# Designing a minibinder for a Bacillus CheW-like protein

The target is a CheW-like domain-containing protein from an unclassified Bacillus.

Target sequence: MKDSQKIVVITSGEEEFGLPIETVQSIEKPVSLTAIPHFSDAVEGMAAIRDTLIPMISIQKVLFPHKKPSEKQGKWILLNTDGMAIGLIADDAREILDIADEQIKIAGFLGYQKTKYITGVADLGEGRLISIIDPQVLCQSIEGISGIEEYILNQQSG

Starting binder: MSKEEKLEKEVKELYEKLTELILKYFRENGNPFGGDSKTAEEMTAQEFAAMVVFLYENFPEEQIYAAESGDLEDIKEFFEKAIEYVESQ

Co-folded model of the target and the binder:
């Protein structure tokens, strides 16, 4: 039995979020995006990475849709998700923490609608809270995500 | 509507009410994590994290863990207790 987990800490503004380390494929510097129409505002566009088209999702727009977009170049976090490859755009992604299970407050039973992808909160003391995100649930919560998958498949076949 | 569907609706409504009450409590008593949200739909991730901590600080872990089972009756009971607590503050 594991009594701790490792998370990759990402930031949006002054807030910190955690991705379970096994869900992170790589962290990349941003490159160019191709816009795609008629999907969630949080979908910034498509990137071609190693011959794979990957939708890039702004964590800022998912979490703070009413705030002005960040002007930072940011980091791209490529995810290990079932099915379509997905990437997150965050302001930064520099720290890996090993969090004891006792420091994690389980939140899944509270996750109705827009917060259902937050499965826990790591309380590190001194006011440092890290919301732990399940990327698979996040992907499923993006409006129109199934249409993006069809769009990608049609582009690759033709 | 099935019995399970009615219970799911009840739990969702209790969640929304509980969230609104906690957000009001934060506005009236200071929220160290910021935010002025009034509804569950408006709530930010930081406000959600603060709500999680608030519940763990004010309720025994075994009550919270019972709700973590995913059993809607247990979740309903917990939300009802939490609402009564926050309303008494």
């Amino acid at each position: 039995m594991k009594d701790s987990q490792k998370i990759v800490v990402i930031t949006s503004g002054e807030e910190e979020f955690g991705l379970p380390i096994e869900t992170v494929q790589s962290i990349e510097k941003p490159v160019s995006l191709t816009a795609i129409p008629h999907f969630s505002d949080a979908v910034e566009g498509m990137a071609a990475i190693r011959d794979t088209l990957i939708p890039m999702i702004s964590i800022q727009k998912v979490l703070f849709p009413h705030k002005k977009p960040s002007e930072k170049q940011g980091k791209w976090i490529l995810l290990n998700t079932d099915g379509m490859a997905i990437g997150l755009i965050a302001d930064d992604a520099r720290e890996i923490l090993d969090i004891a299970d006792e420091q994690i407050k389980i939140a899944g039973f509270l996750g109705y609608q827009k917060t259902k992808y937050i499965t826990g909160v790591a309380d590190l003391g001194e006011g440092r809270l890290i919301s732990i995100i399940d990327p698979q649930v996040l992907c499923q919560s993006i409006e129109g995500i199934s249409g993006i998958e069809e769009y990608i498949l049609n582009q690759q076949s033709g | 509507m099935s019995k399970e569907e009615k219970l799911e609706k009840e739990v969702k409504e209790l969640y929304e009410k509980l969230t609104e009450l906690i957000l009001k409590y934060f506005r009236e008593n200071g929220n160290p994590f910021g935010g002025d949200s009034k509804t569950a739909e408006e709530m930010t991730a930081q406000e959600f994290a603060a709500m999680v901590v608030f519940l763990y600080e004010n309720f025994p872990e075994e009550q919270i863990y019972a709700a973590e089972s995913g059993d809607l009756e247990d979740i309903k009971e917990f939300f009802e207790k939490a609402i009564e607590y926050v309303e008494s503050q």

All structures and binding effects here are computed rather than measured, and may be mistaken.

## 1. Ala45Pro + Phe48His

Problem: How does the binder's helix 2 respond to proline and histidine?

Solution: Predicted affinity is higher, and this mutant becomes the working design. Ala45 touches only target Phe17, while Pro45 also reaches Leu63 and Phe64. His48 keeps target Thr115 and Ile118 but has less contact with Ala107 and Leu110. Proline often suits a helix's start and may fill this hydrophobic patch better, though either replacement could be responsible.

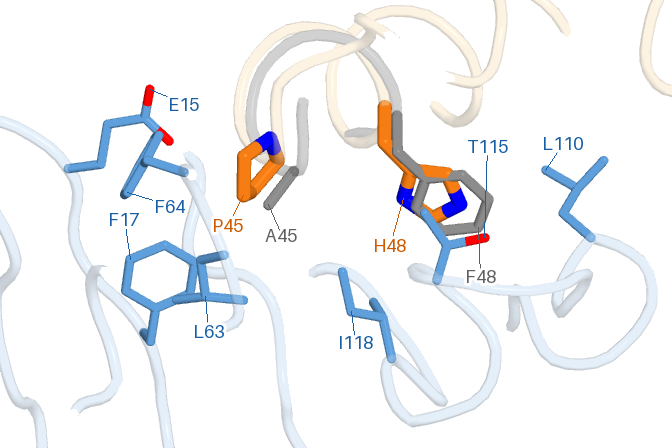
Phe48His and Ala45Pro near target Phe17, Leu63, Phe64, Thr115 and Ile118, with old side chains gray, new ones orange and the target blue. Each close-up shows one of several predicted models, with close polar atoms joined by dashes; the text follows the consensus of the predictions, so the two can differ.

## 2. Ala40Tyr + Met43Phe

Problem: What do two aromatic rings do in the loop before helix 2?

Solution: The mutant ranks far lower. Tyr40 packs against target Gln113 and Lys114, which alanine hardly reaches, and Phe43 retains methionine's backbone hydrogen bond to Lys114. Elsewhere, binder Tyr56 and Glu68 lose contacts with target Ile106, suggesting a costly shift in fit.

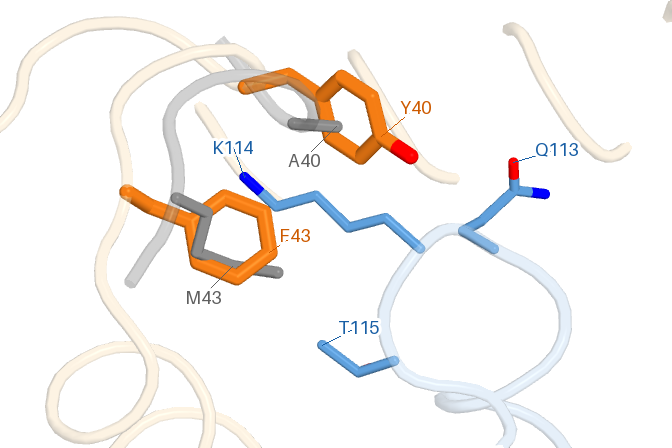
Met43Phe and Ala40Tyr beside target Gln113, Lys114 and Thr115.

## 3. Ala40Leu + Tyr56Phe

Problem: What happens with leucine in that loop and one hydroxyl fewer on helix 2?

Solution: Predicted affinity is lower. Leu40 finds no stable partner. Phe56 packs on target Lys105 and Ile106 but cannot make tyrosine's hydrogen bond to the Ile106 backbone. The binder's loop also loses backbone bonds to target Lys114, so the cause is unclear.

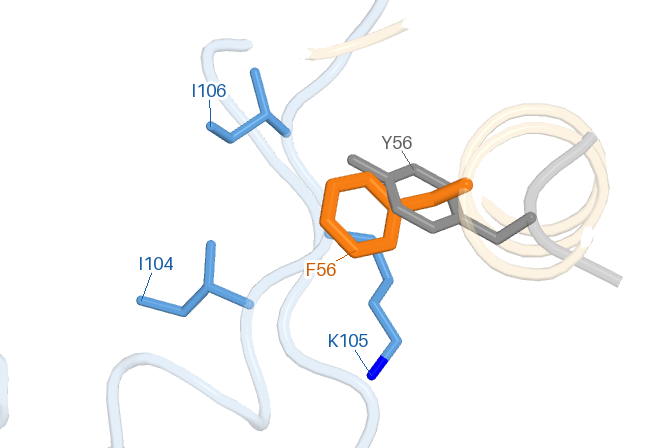
Tyr56Phe beside target Ile104, Lys105 and Ile106.

## 4. Glu42Lys + Leu72Asp

Problem: Do charges at the interface's edge matter?

Solution: This pair ranks lower. Loop residue 42 gives up its faint contact with target Lys114, and the neighboring backbone bonds to that lysine disappear, perhaps through charge repulsion. On helix 4, residue 72 only grazes target Tyr112 either way.

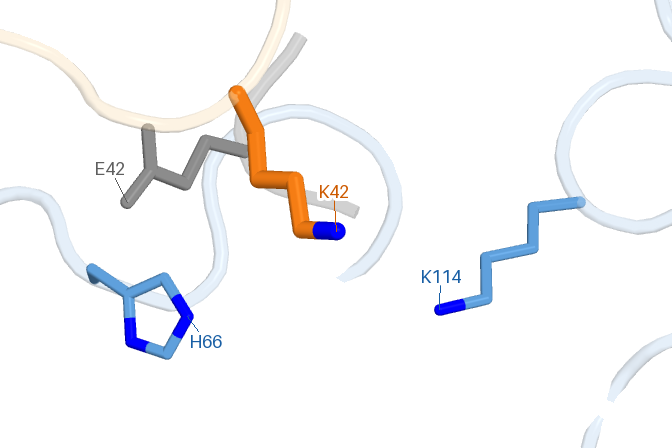
Glu42Lys with target His66 and Lys114.

## 5. Tyr56Ile + Ala67Ile

Problem: How does isoleucine fare on helices 2 and 3?

Solution: Predicted affinity is much lower. Ile56 keeps target Lys105 but loses the bond to Ile106, while Ile67 touches target Phe109 just as alanine does. Binder Val53 and Leu55 lose contacts too, so the branched side chains may disturb how helix 2 sits.

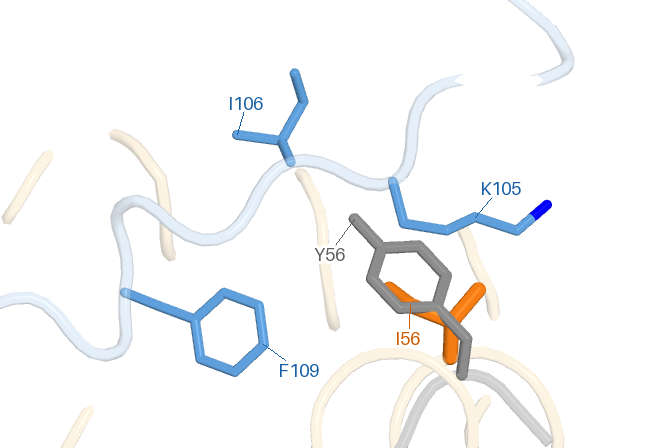
Tyr56Ile with target Lys105, Ile106 and Phe109.

## 6. Ala40Glu + Glu68Ala

Problem: What if the loop gains a glutamate and helix 3 loses one?

Solution: The ranking is essentially unchanged, and the working design stays. Glu40 merely brushes the target. Ala68 gives up hydrogen bonds to the backbone of target Gly108 and Phe109 but packs on Ile106 and Phe109. New bonds from binder Tyr15 and His48 to target Leu110 may compensate.

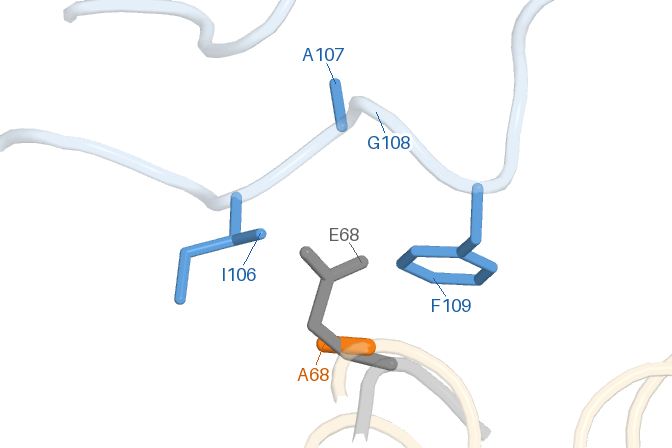
Glu68Ala beside target Ile106, Ala107, Gly108 and Phe109.

## 7. Val11Ile + Phe33Asn

Problem: What comes of a larger residue on helix 1 and a polar one in the following loop?

Solution: Predicted affinity is about the same, so neither replacement is kept. Ile11 packs more closely than valine on target Tyr112. Asn33 trades phenylalanine's packing on target Gly127 for a hydrogen bond to its backbone, and still touches Leu129.

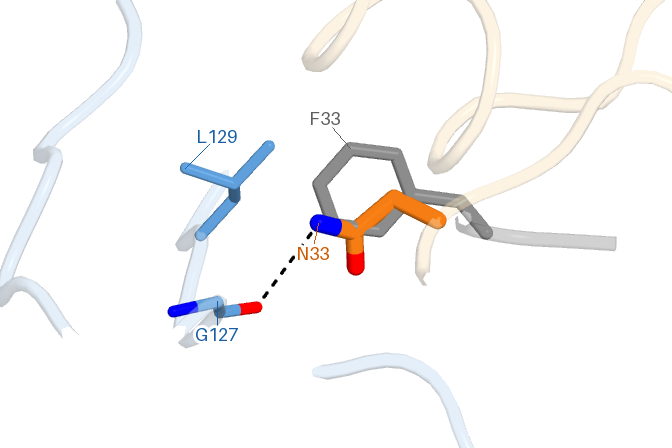
Phe33Asn with target Gly127 and Leu129.

## 8. Pro45Ala + Ala50Val

Problem: How does helix 2 fare with its alanine restored and a valine added?

Solution: It ranks lower. Val50 improves contact with target Leu129, but Ala45 loses Leu63 while keeping Phe17 and Phe64. This fits a useful role for proline, although valine's weak preference for helices could also contribute.

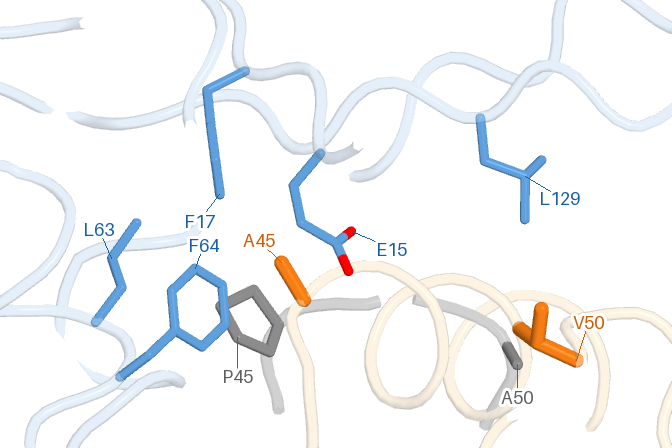
Pro45Ala and Ala50Val with target Glu15, Phe17, Leu63, Phe64 and Leu129.

## 9. Lys12Leu + Ala49Phe

Problem: What do hydrophobic replacements on helices 1 and 2 bring?

Solution: Predicted affinity is far lower, and the binder cannot be placed reliably. Lys12 is peripheral, whereas Ala49 sits directly against target Val121 and Leu129. A ring probably has no room there, though the uncertain structure cannot confirm it.

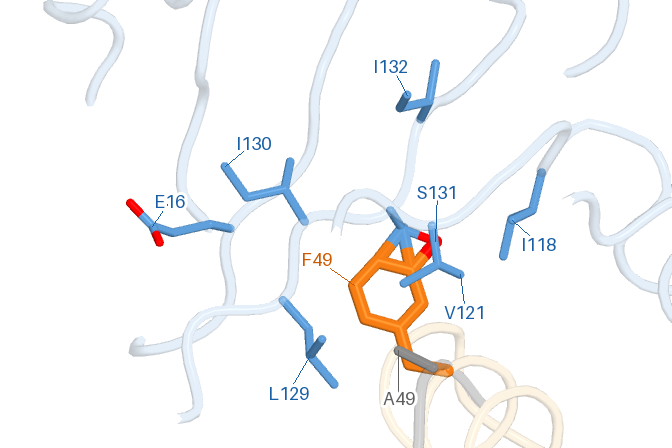
Ala49Phe with target Ile118, Val121, Leu129 and Ser131.

## 10. Phe33Asn + Met43Phe

Problem: How do these two loop replacements behave together?

Solution: The mutant ranks higher and becomes the working design. Asn33 hydrogen bonds to the target's Gly127 backbone while packing on Gly127 and Leu129. Phe43 loses methionine's backbone bond to target Lys114. Elsewhere, binder His48 gains a bond to target Thr115, and Tyr56 loses its bond to Ile106. Neither replacement improved the ranking with its earlier partner, so the benefit may depend on the combination.

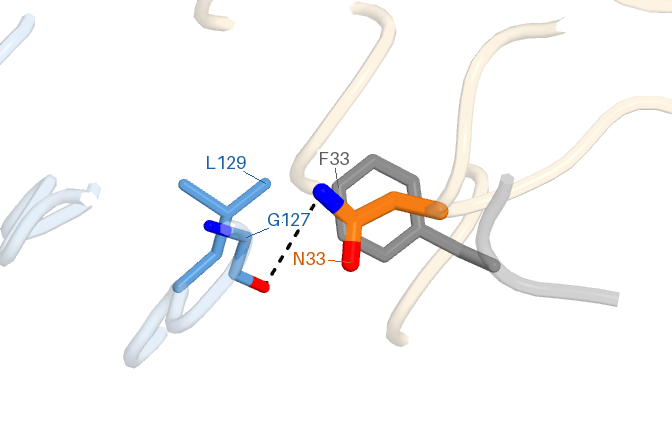
Phe33Asn beside target Gly127 and Leu129.

## 11. Lys12Gln + Phe79Tyr

Problem: What follows from glutamine on helix 1 and a hydroxyl on helix 4?

Solution: Predicted affinity is much lower. Gln12 picks up target Gln113. Tyr79 hydrogen bonds to the target's Phe109 backbone, but loses phenylalanine's packing on Tyr112, as does binder Tyr15. The new bond may be poor payment for disrupting this aromatic cluster.

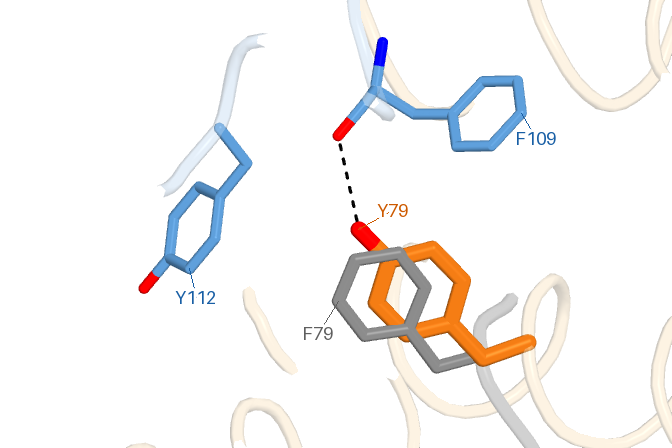
Phe79Tyr with target Phe109 and Tyr112.

## 12. Lys12Trp + Val52Tyr

Problem: How are large aromatics received on helices 1 and 2?

Solution: They rank far lower. Trp12 reaches target Gln113 and Lys114. Tyr52 bonds to the target backbone from Gly108 to Leu110, but abandons valine's contacts with Lys105 and Val121. A compact side chain probably fits this central spot better.

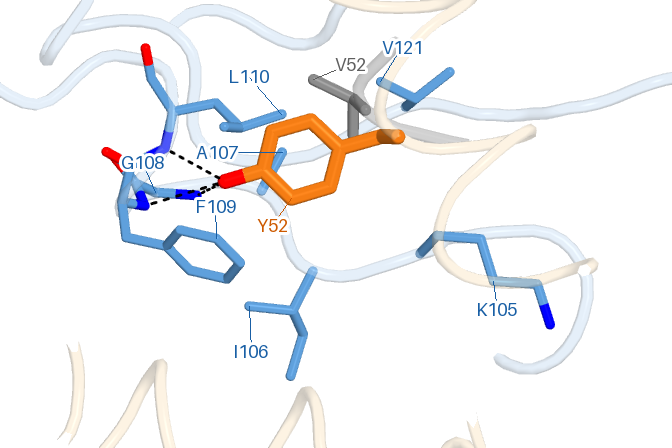
Val52Tyr among target Lys105, Ala107, Gly108, Phe109, Leu110 and Val121.

## 13. Leu21Ala + Gln63Asp

Problem: What does shortening side chains on helices 1 and 3 do?

Solution: Predicted affinity ends up far lower. Gln63 packs on target Gly108 and hydrogen bonds to the Phe109 backbone, and aspartate does neither. Residue 21 has no lasting target contact in either form, but losing leucine could weaken the binder's fold.

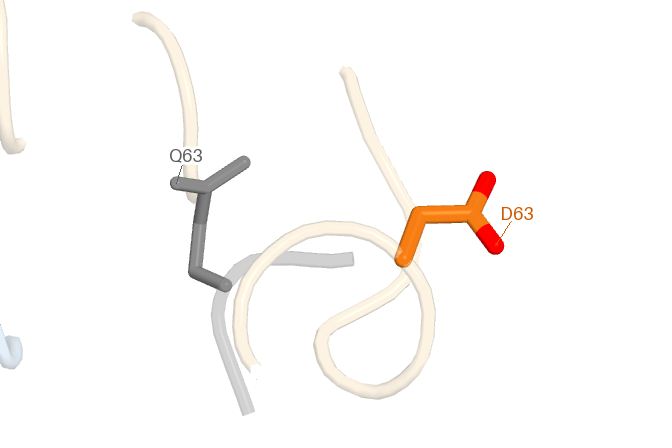
Gln63Asp, with the old binder laid onto the new pose and no target residue near enough to draw.

## 14. Met51Leu + Phe78Tyr

Problem: How do conservative replacements on helices 2 and 4 fare?

Solution: The result ranks lower. Leu51 packs on target Leu110, which methionine only skims, but Tyr78 loses phenylalanine's contact with target Phe109. As at position 79, a hydroxyl may be unwelcome. Binder His48 also loses its bond to target Thr115.

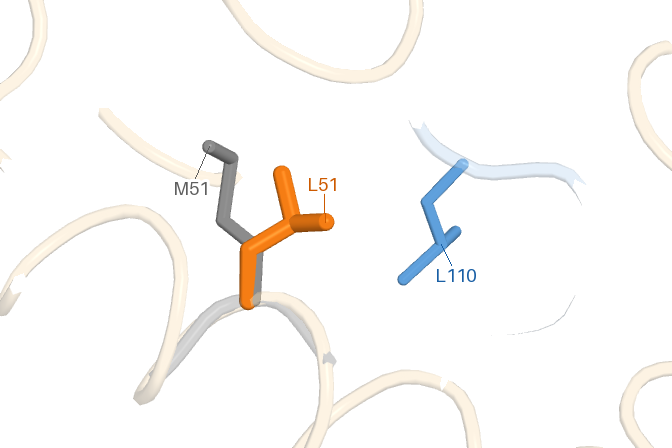
Met51Leu beside target Leu110.

## 15. Tyr56Lys + Asp74Glu

Problem: What happens with lysine on helix 2 and a longer acid on helix 4?

Solution: Predicted affinity is much lower. Lys56 keeps target Lys105 and Ile106 and even bonds to the Ile106 backbone, but brings its positive charge near Lys105. Glu74 loses aspartate's contact with target Phe109. Either could be costly, and the Ile106 bond is evidently not enough.

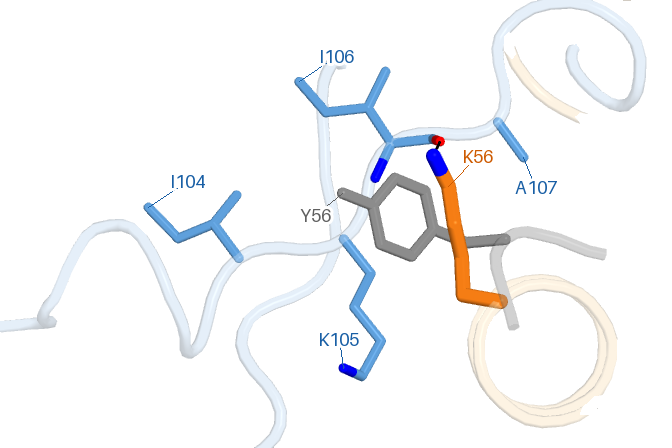
Tyr56Lys with target Ile104, Lys105, Ile106 and Ala107.

## 16. Asn33Tyr + His48Phe

Problem: What if these polar residues, in the loop and helix 2, become hydrophobic rings?

Solution: This mutant ranks lower. Tyr33 keeps target Leu129 but loses the bond to Gly127. Phe48 spreads onto target Ala107 and Gly111 but cannot bond to Thr115. The extra packing apparently fails to offset the lost polar contacts.

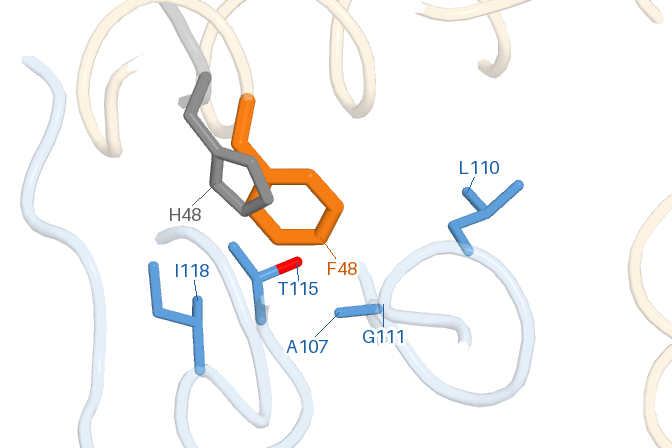
His48Phe among target Ala107, Leu110, Gly111, Thr115 and Ile118.

## What this target wants

The best design is mutant 10, carrying Phe33Asn + Met43Phe + Ala45Pro + Phe48His. It ranks far higher than the start, with a confidently predicted interface.

Final binder: MSKEEKLEKEVKELYEKLTELILKYFRENGNPNGGDSKTAEEFTPQEHAAMVVFLYENFPEEQIYAAESGDLEDIKEFFEKAIEYVESQ

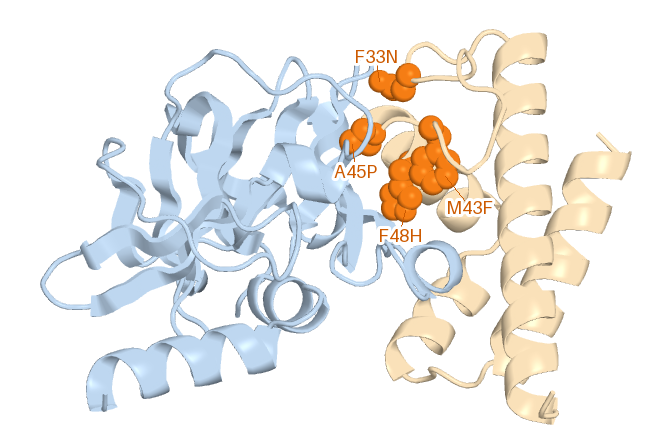
The final complex, with the target pale blue, the binder pale orange and side chains that differ from the start as orange spheres.

Replacements came in pairs, so individual preferences are inferred. The predictions favor a closely fitted helix 2, with Pro45 against target Phe17, Leu63 and Phe64, and small Ala49 and Val52 against target Val121. Tyrosine is preferred at 56, beside target Lys105 and Ile106, as every mutant replacing it ranks lower.

Around target Phe109 and Tyr112, they favor hydrophobic packing from binder Tyr15, Phe78 and Phe79. Neutral polar side chains suit three spots: binder Asn33 at target Gly127, His48 at Thr115 and Gln63 at Phe109.

The predictions argue against bulk at 49 and 52, hydroxyls at 78 and 79, and lysine at 42 or 56. A new hydrogen bond seems a poor trade when it displaces existing packing.